# Minibinder variants against a NADAR domain-containing protein

The target is a NADAR domain-containing protein from Dikarya.

Target sequence: MPSKRQRQPKTGESPDSPPNGPIYFWKPEQPHGFLGQWYESEFTVSQLNDAGEHVEIKYKNCEHYMMHRKGILFAPDDSTTQEILSAGKPVPSPRTLKSLGRQIPNFDEDIWKKERLKIVVEGNYLKFTQNEDLRAQLLATGDRELVEASPRDRIWGVGFGAKNAEAQRHRWGLNLLGKALMEVRDRIRNEERMGSEEPEDAESPRVKRRKS

Starting binder: DLDDMSDEEKEEKLLELVAKDELSSDDYQLIGQIIKKLAKSGSIDLDYLLYLYLKIYPGHTKKMFYDYINDPDDDR

Predicted starting complex, target first:
């Protein structure tokens, strides 16, 4: 059965809940909380160790991943970086991860600004491709704007809670998490389309298997 | 580390953060911790602290400031 969603191209200019209005999210226990960095969402990364062996690293949520990658970026051999990785067992403590993240030595704000969005995109890509229920929920948001309605974070969020965010749009912070999530959503959607059609790679030596 | 700072040192740090052209997410978290500690200590005029808060959070209200400093939970 084709799942033609109720796509209403017209803007519903109703102030109360336009059909294509933003999705505001913040804390894991609140509506749409699955979009947040702290939402429990295990995923793994395969890396090569110093011996050339593949090892899998397990992360408990995207914040755990981001803090560990921050540690690797600035101080890969420091005990703080290893402690961040260990803090993910059994459930990450937000206070502990925030504290360890601030203790990472050799932090350089300009370098972090250049890398942070990519790191958060990669973490969320892993989260949503390795957790099928979460993948389905992300894709179900359609093309709606995703907005971290954190009242006091103007970098990852907009600096307003869900109640006030729309009225204060001209004062929004960067919403980097919202942007990362929308990028991940687009990437997954594109891969889903290509997966339902046989990929045709002009540089591939493979014979085309079949078309649609 | 904030527990090792005097209230005067906390106020000086807060002023440095308020003056930055670009605040990081860690900066916002530190600002919040300093504001709450200074409000609890009673060493700083709350109207002045509100003034600093509103420079950091344009569009916020006095009610939002007082809700924040009276909330014991330290959000991310």

Every structure and outcome here is a computed prediction, with nothing measured in a laboratory.

## Helix 3, the tail and other flanking positions

Ile56, in the binder's third helix, grazes target Arg154. A candidate with glutamine in place of Ile56 should bind about as well as its parent, the best design so far: true or false?

False; it is predicted to bind far worse, with no reliable placement on the target. A polar side chain may disturb the helix's local packing.

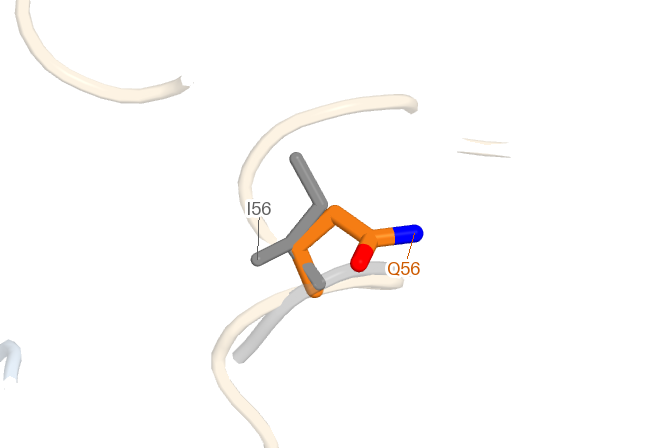
Glutamine in place of Ile56, overlaid on the parent's pose, with the old side chain gray, the new orange, and no target residue (otherwise blue) near enough to draw. Each close-up shows one of several predicted models, with close polar atoms joined by dashes; the text follows the consensus of the predictions, so the two can differ.

Binder Leu30, in helix 2, has no steady target contact, while the terminal Arg76 brushes target Trp26, Trp38, Lys98 and Ser150. Is isoleucine in place of Leu30, with tyrosine in place of Arg76, harmful or helpful?

Very harmful, the prediction suggests. No convincing complex forms, and this pair alone cannot show which replacement is responsible.

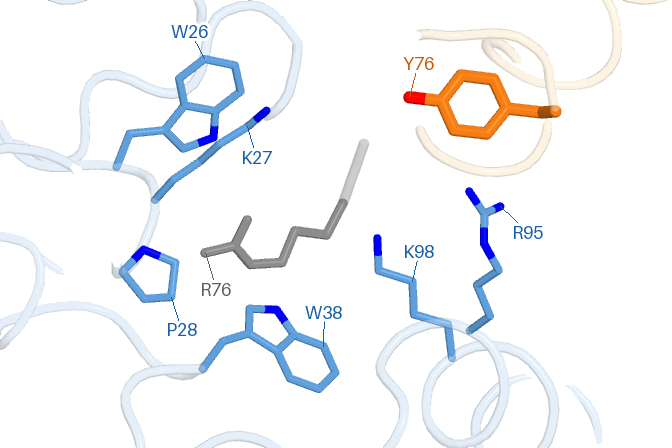
Tyrosine in place of Arg76, overlaid near target Trp26, Lys27, Pro28 and Trp38.

How does a candidate with only tyrosine in place of Arg76 fare against the parent?

It fares far worse in the model, again without a dependable binding position. The tail replacement is enough to harm this parent, though arginine's faint contacts do not explain why.

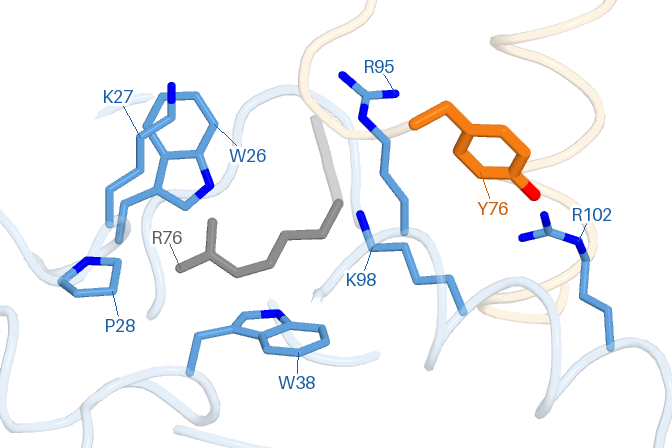
Tyrosine in place of Arg76, overlaid near target Trp26, Trp38, Lys98 and Arg102.

In the binder's loops, Lys20 skims target Glu109 and Asp73 has no steady partner. Is predicted binding worse or better with arginine in place of Lys20 and serine in place of Asp73?

Far worse, and the docking becomes uncertain. Losing an acid near a basic target surface may matter, but neither replacement is tested alone.

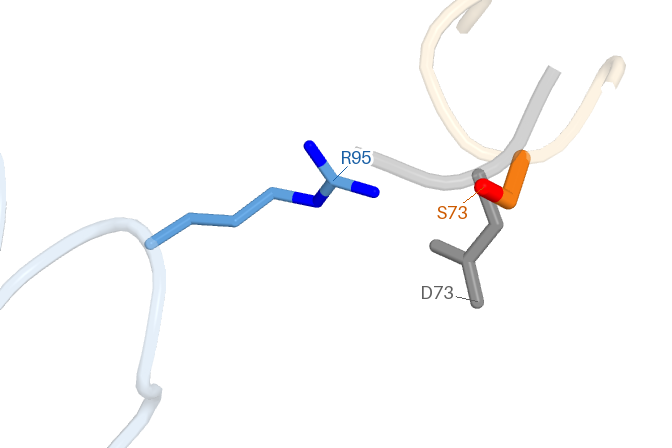
Serine in place of Asp73, overlaid near target Arg95.

Would ordering valine in place of Ile56, the helix 3 residue grazing target Arg154, give a better binder?

No, a far worse one is expected, with no trustworthy placement. Valine is just one carbon smaller, and the contacts do not account for so large an effect.

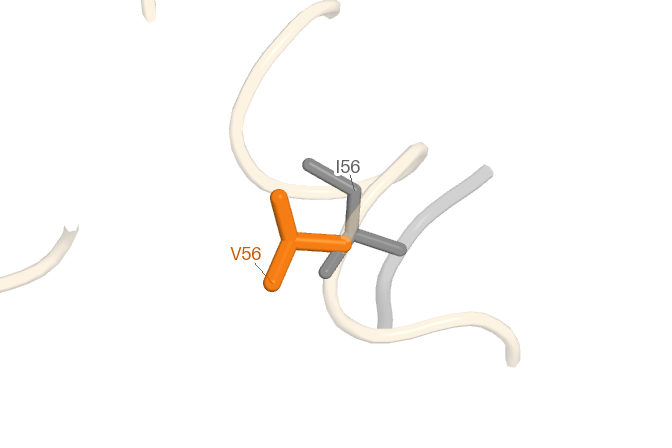
Valine in place of Ile56, with no target residue close enough to show.

## The loops around Glu22 and His60

The binder's loop residue His60 hydrogen-bonds to the backbone of target Pro151 and Gly159 and rests against target Phe160. With leucine in place of His60, binding should stay about equal: true or false?

False; predicted binding is far worse, and no clear arrangement emerges. Leucine offers a hydrophobic surface, but its side chain cannot hydrogen-bond, which probably explains the loss.

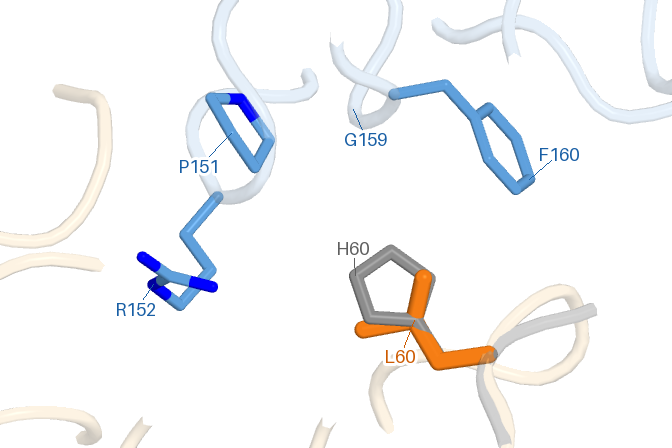
Leucine in place of His60, overlaid near target Pro151, Gly159 and Phe160.

Glu22, in a binder loop, forms a salt bridge with target Lys113. Is arginine in place of Glu22 harmful or helpful?

Very harmful, apparently: the model can no longer place the binder reliably. Reversing the charge likely turns attraction to the lysine into repulsion.

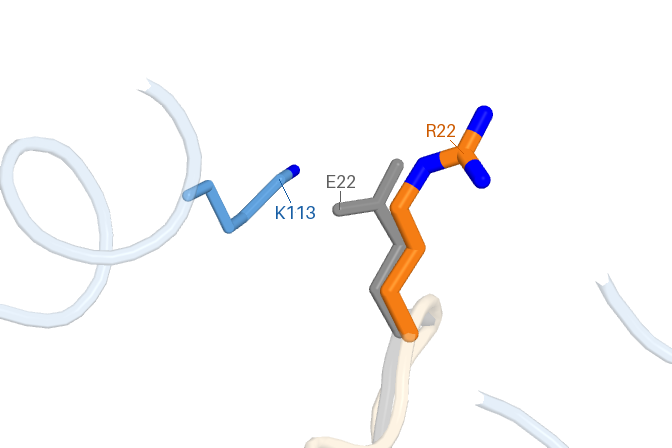
Arginine in place of Glu22, overlaid near target Lys113.

The binder's loop residue Gly59 lightly touches target Phe160, Gln168 and Arg171. How, does aspartate in place of Gly59 fare?

It is predicted to fare far worse, with no settled docking. The loop may need glycine's small size or its unusual backbone freedom.

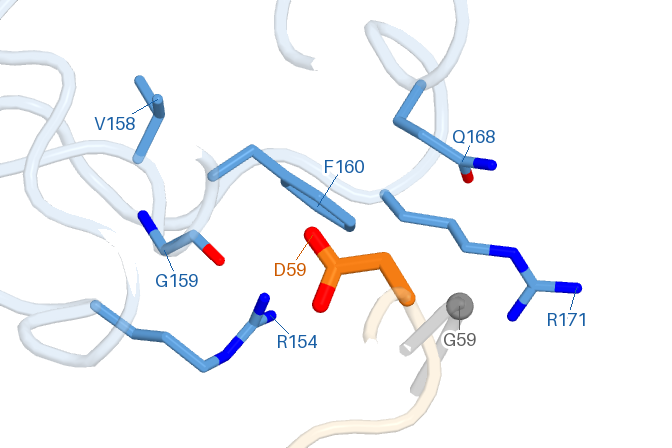
Aspartate in place of Gly59, overlaid near target Phe160, Gln168 and Arg171.

Is modelled binding worse or better with phenylalanine in place of His60, the ring that meets target Pro151, Gly159 and Phe160?

Far worse, leaving the complex unresolved. An aromatic ring seems insufficient without the nitrogens that let histidine bond to the target's backbone.

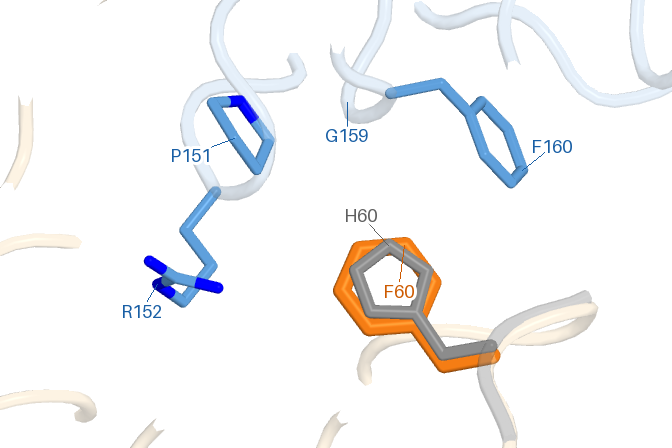
Phenylalanine in place of His60, overlaid near target Pro151, Gly159 and Phe160.

Would ordering asparagine in place of Gly59, beside target Phe160, Gln168 and Arg171, give a better binder?

No, the prediction is a far worse binder with no secure placement. Neutral asparagine fails as aspartate does, pointing to size or backbone shape more than charge.

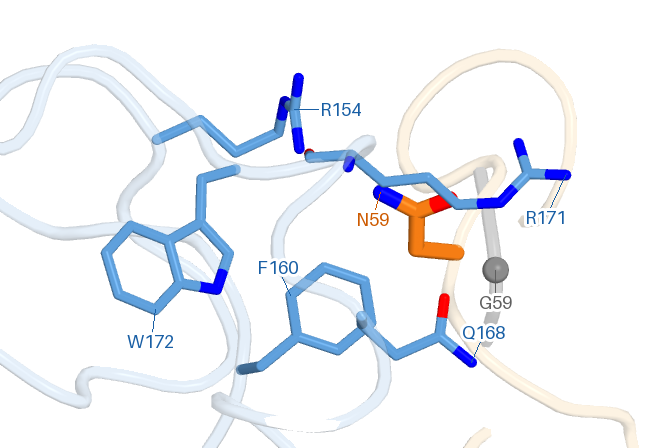
Asparagine in place of Gly59, overlaid near target Phe160, Gln168 and Arg171.

## The tail and the edges of the interface

Binder Leu23, in a loop, grazes target Ile155, and Arg76 brushes the patch around target Trp26 and Trp38. A candidate with tyrosine in place of both Leu23 and Arg76 should roughly match the parent: true or false?

False; it is predicted to bind better and becomes the parent. Tyr23 still only grazes target Ile155, while Tyr76 lies against target Lys27, Pro28 and Trp38, a plausible seat for an aromatic ring. Since Tyr76 alone does badly, Tyr23 makes the difference in this pairing, though its contacts do not reveal how.

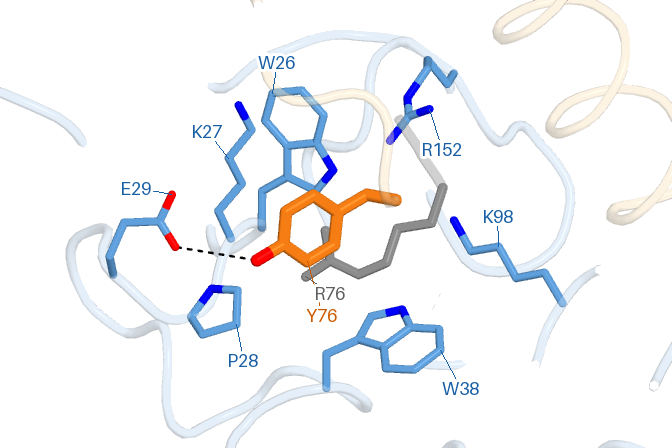
Tyrosine in place of Arg76, with target Trp26, Lys27, Pro28 and Trp38.

Asp71, in the binder's tail, has no steady target contact. Is glutamate in place of Asp71 harmful or helpful?

Very harmful, according to the model, which finds no dependable complex. The charge is unchanged and the contacts offer no explanation; perhaps the shorter acid helps shape the tail.

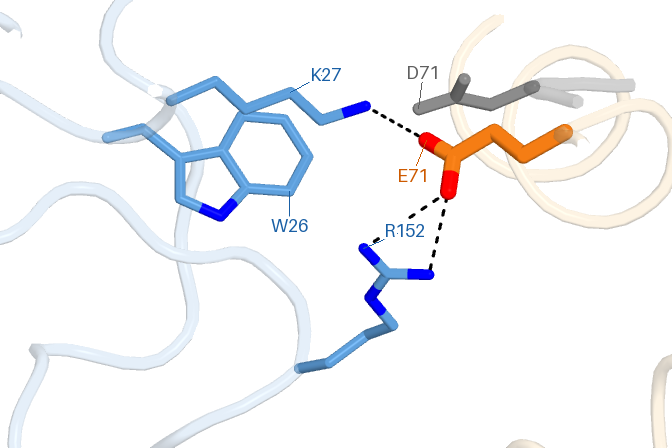
Glutamate in place of Asp71, with target Trp26, Lys27 and Arg152.

In the parent carrying Tyr23 and Tyr76, Ile56 makes no lasting contact with the target. How does valine in place of Ile56 fare here?

It fares far better in the prediction and is carried forward. Val56 has no steady contact either, so the effect is presumably indirect. The same replacement badly hurts the starting binder, showing how much an outcome can depend on the rest of the sequence.

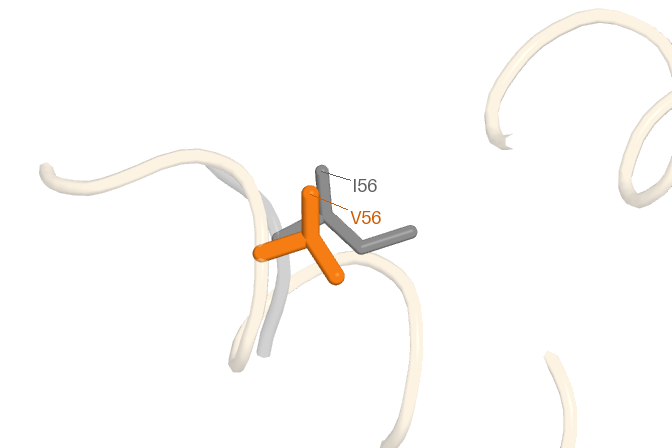
Valine in place of Ile56, with no target residue within drawing distance.

Binder His60 now leans on target Pro151 and Phe160 while keeping its hydrogen bonds to the target's backbone. Is predicted binding worse or better with asparagine in place of His60?

Far worse, with the binder's position left in doubt. Asparagine can hydrogen-bond but has less reach and no ring. Together with leucine and phenylalanine, it suggests that this site needs both histidine's shape and its polarity.

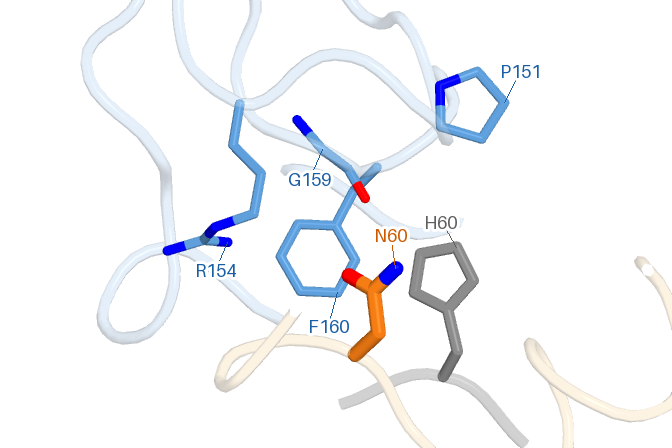
Asparagine in place of His60, with target Pro151, Arg154, Gly159 and Phe160.

Asp3, in the binder's opening loop, forms a salt bridge with target Arg95. Would ordering glutamine in place of Asp3 give a better binder?

No, a far worse one is predicted. Gln3 finds no steady partner, probably because it lacks the negative charge. Binder Pro58, His60 and Tyr76 also lose their packing against target Arg154, Pro151 and Lys27, respectively. New hydrogen bonds from binder Gln29 to target Arg102 and from binder Tyr57 to the backbone of target Arg152 apparently do not compensate.

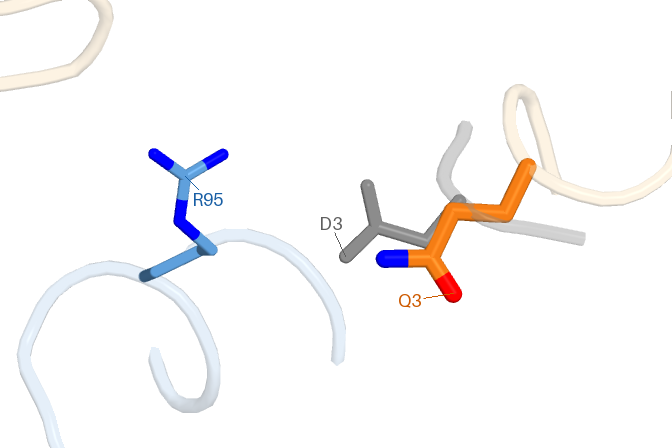
Glutamine in place of Asp3, with target Arg95.

## The central helices and their neighbouring loops

Tyr51, in the binder's third helix, has no steady target contact. Lysine in place of Tyr51 should leave binding about equal: true or false?

False; this candidate is predicted to bind better and becomes the parent. Lys51 does not engage the target either, and binder Lys63 now sits near target Lys163, normally an unfavorable pairing. The contacts leave the gain unexplained.

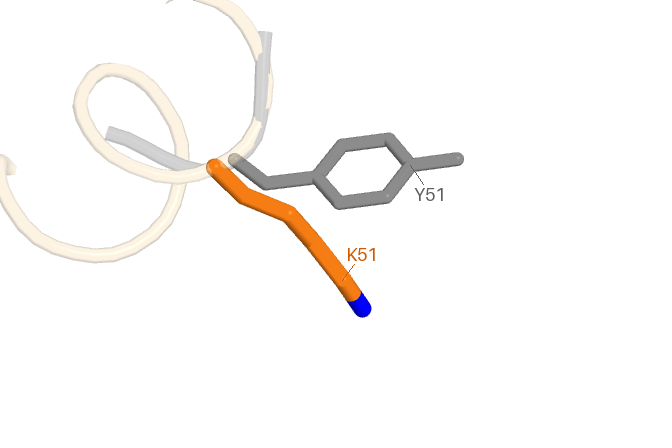
Lysine in place of Tyr51, with no target residue near enough to draw.

Binder Gly59 still skims target Phe160, Gln168 and Arg171. Is isoleucine in place of Gly59 harmful or helpful?

Very harmful, it appears, with no credible complex predicted. Hydrophobic, neutral polar and acidic replacements all fail here, consistent with a tight turn that has little room for a side chain.

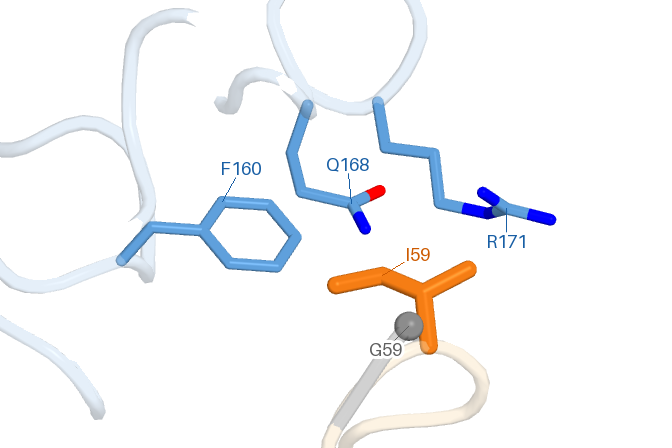
Isoleucine in place of Gly59, overlaid near target Phe160, Gln168 and Arg171.

In the loop before helix 2, binder Tyr23 grazes target Ile155, and Ser24 brushes target Glu109 and Ile155. How does phenylalanine in place of Tyr23, with arginine in place of Ser24, fare?

It is predicted to fare far worse, so the parent stays. Phe23 keeps the light contact, Arg24 settles against target Phe107 and Glu109, and binder Lys63 no longer crowds target Lys163. These seemingly benign changes do not explain the loss, and neither replacement can be blamed individually.

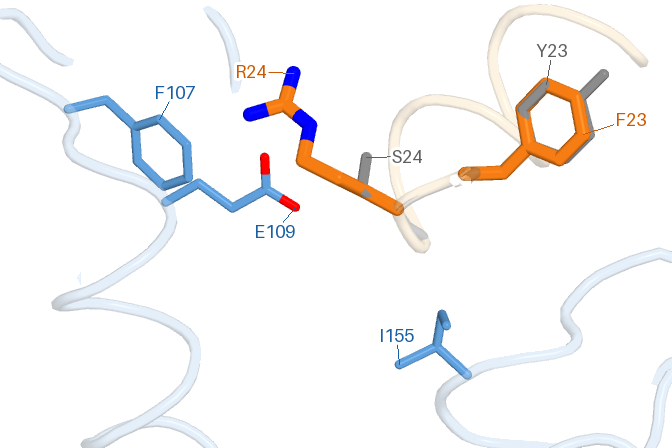
Phenylalanine in place of Tyr23 and arginine in place of Ser24, with target Phe107, Glu109 and Ile155.

## The whole interface

The best design carries Tyr23, Lys51, Val56 and Tyr76. Its interface is modelled with confidence, and it is predicted to bind far better than the start.

Final sequence: DLDDMSDEEKEEKLLELVAKDEYSSDDYQLIGQIIKKLAKSGSIDLDYLLKLYLKVYPGHTKKMFYDYINDPDDDY

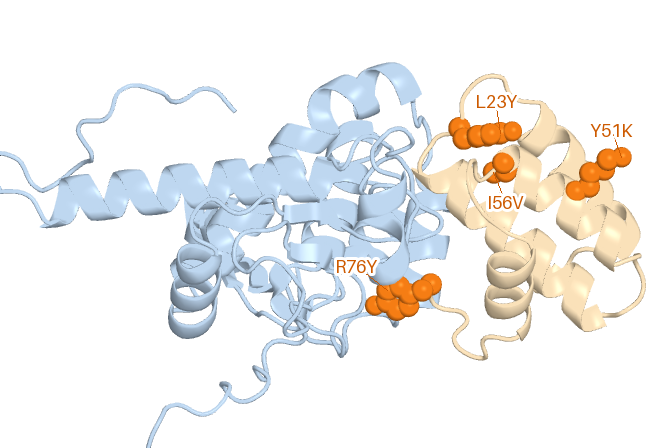
The final complex, with the target pale blue, the binder pale orange and side chains that differ from the start as orange spheres.

The predictions favor acids facing this target's basic residues. Binder Asp3 and Glu22 pair with target Arg95 and Lys113, and neutralizing the first or reversing the second is costly. Binder Asp26 and Asp73 add salt bridges to target Lys70 and Lys27.

They also favor glycine at binder position 59 and histidine at 60, where the ring bonds to the target's backbone and rests against target Pro151 and Phe160. Binder Tyr76 covers target Trp26, Lys27, Pro28 and Trp38, but is favored only alongside binder Tyr23. Other contacts are modelled but never varied: binder Ser25 hydrogen-bonds to target Asp153, binder Tyr28 lies against target Arg154 and Ile155, and binder Tyr57 and Tyr68 meet target Arg152.

Away from direct contact, the predictions prefer aspartate at binder position 71, lysine at 51 and, once both new tyrosines are present, valine at 56. They argue against adding a side chain at 59, keeping only part of histidine's chemistry at 60, and assuming that a conservative replacement is harmless.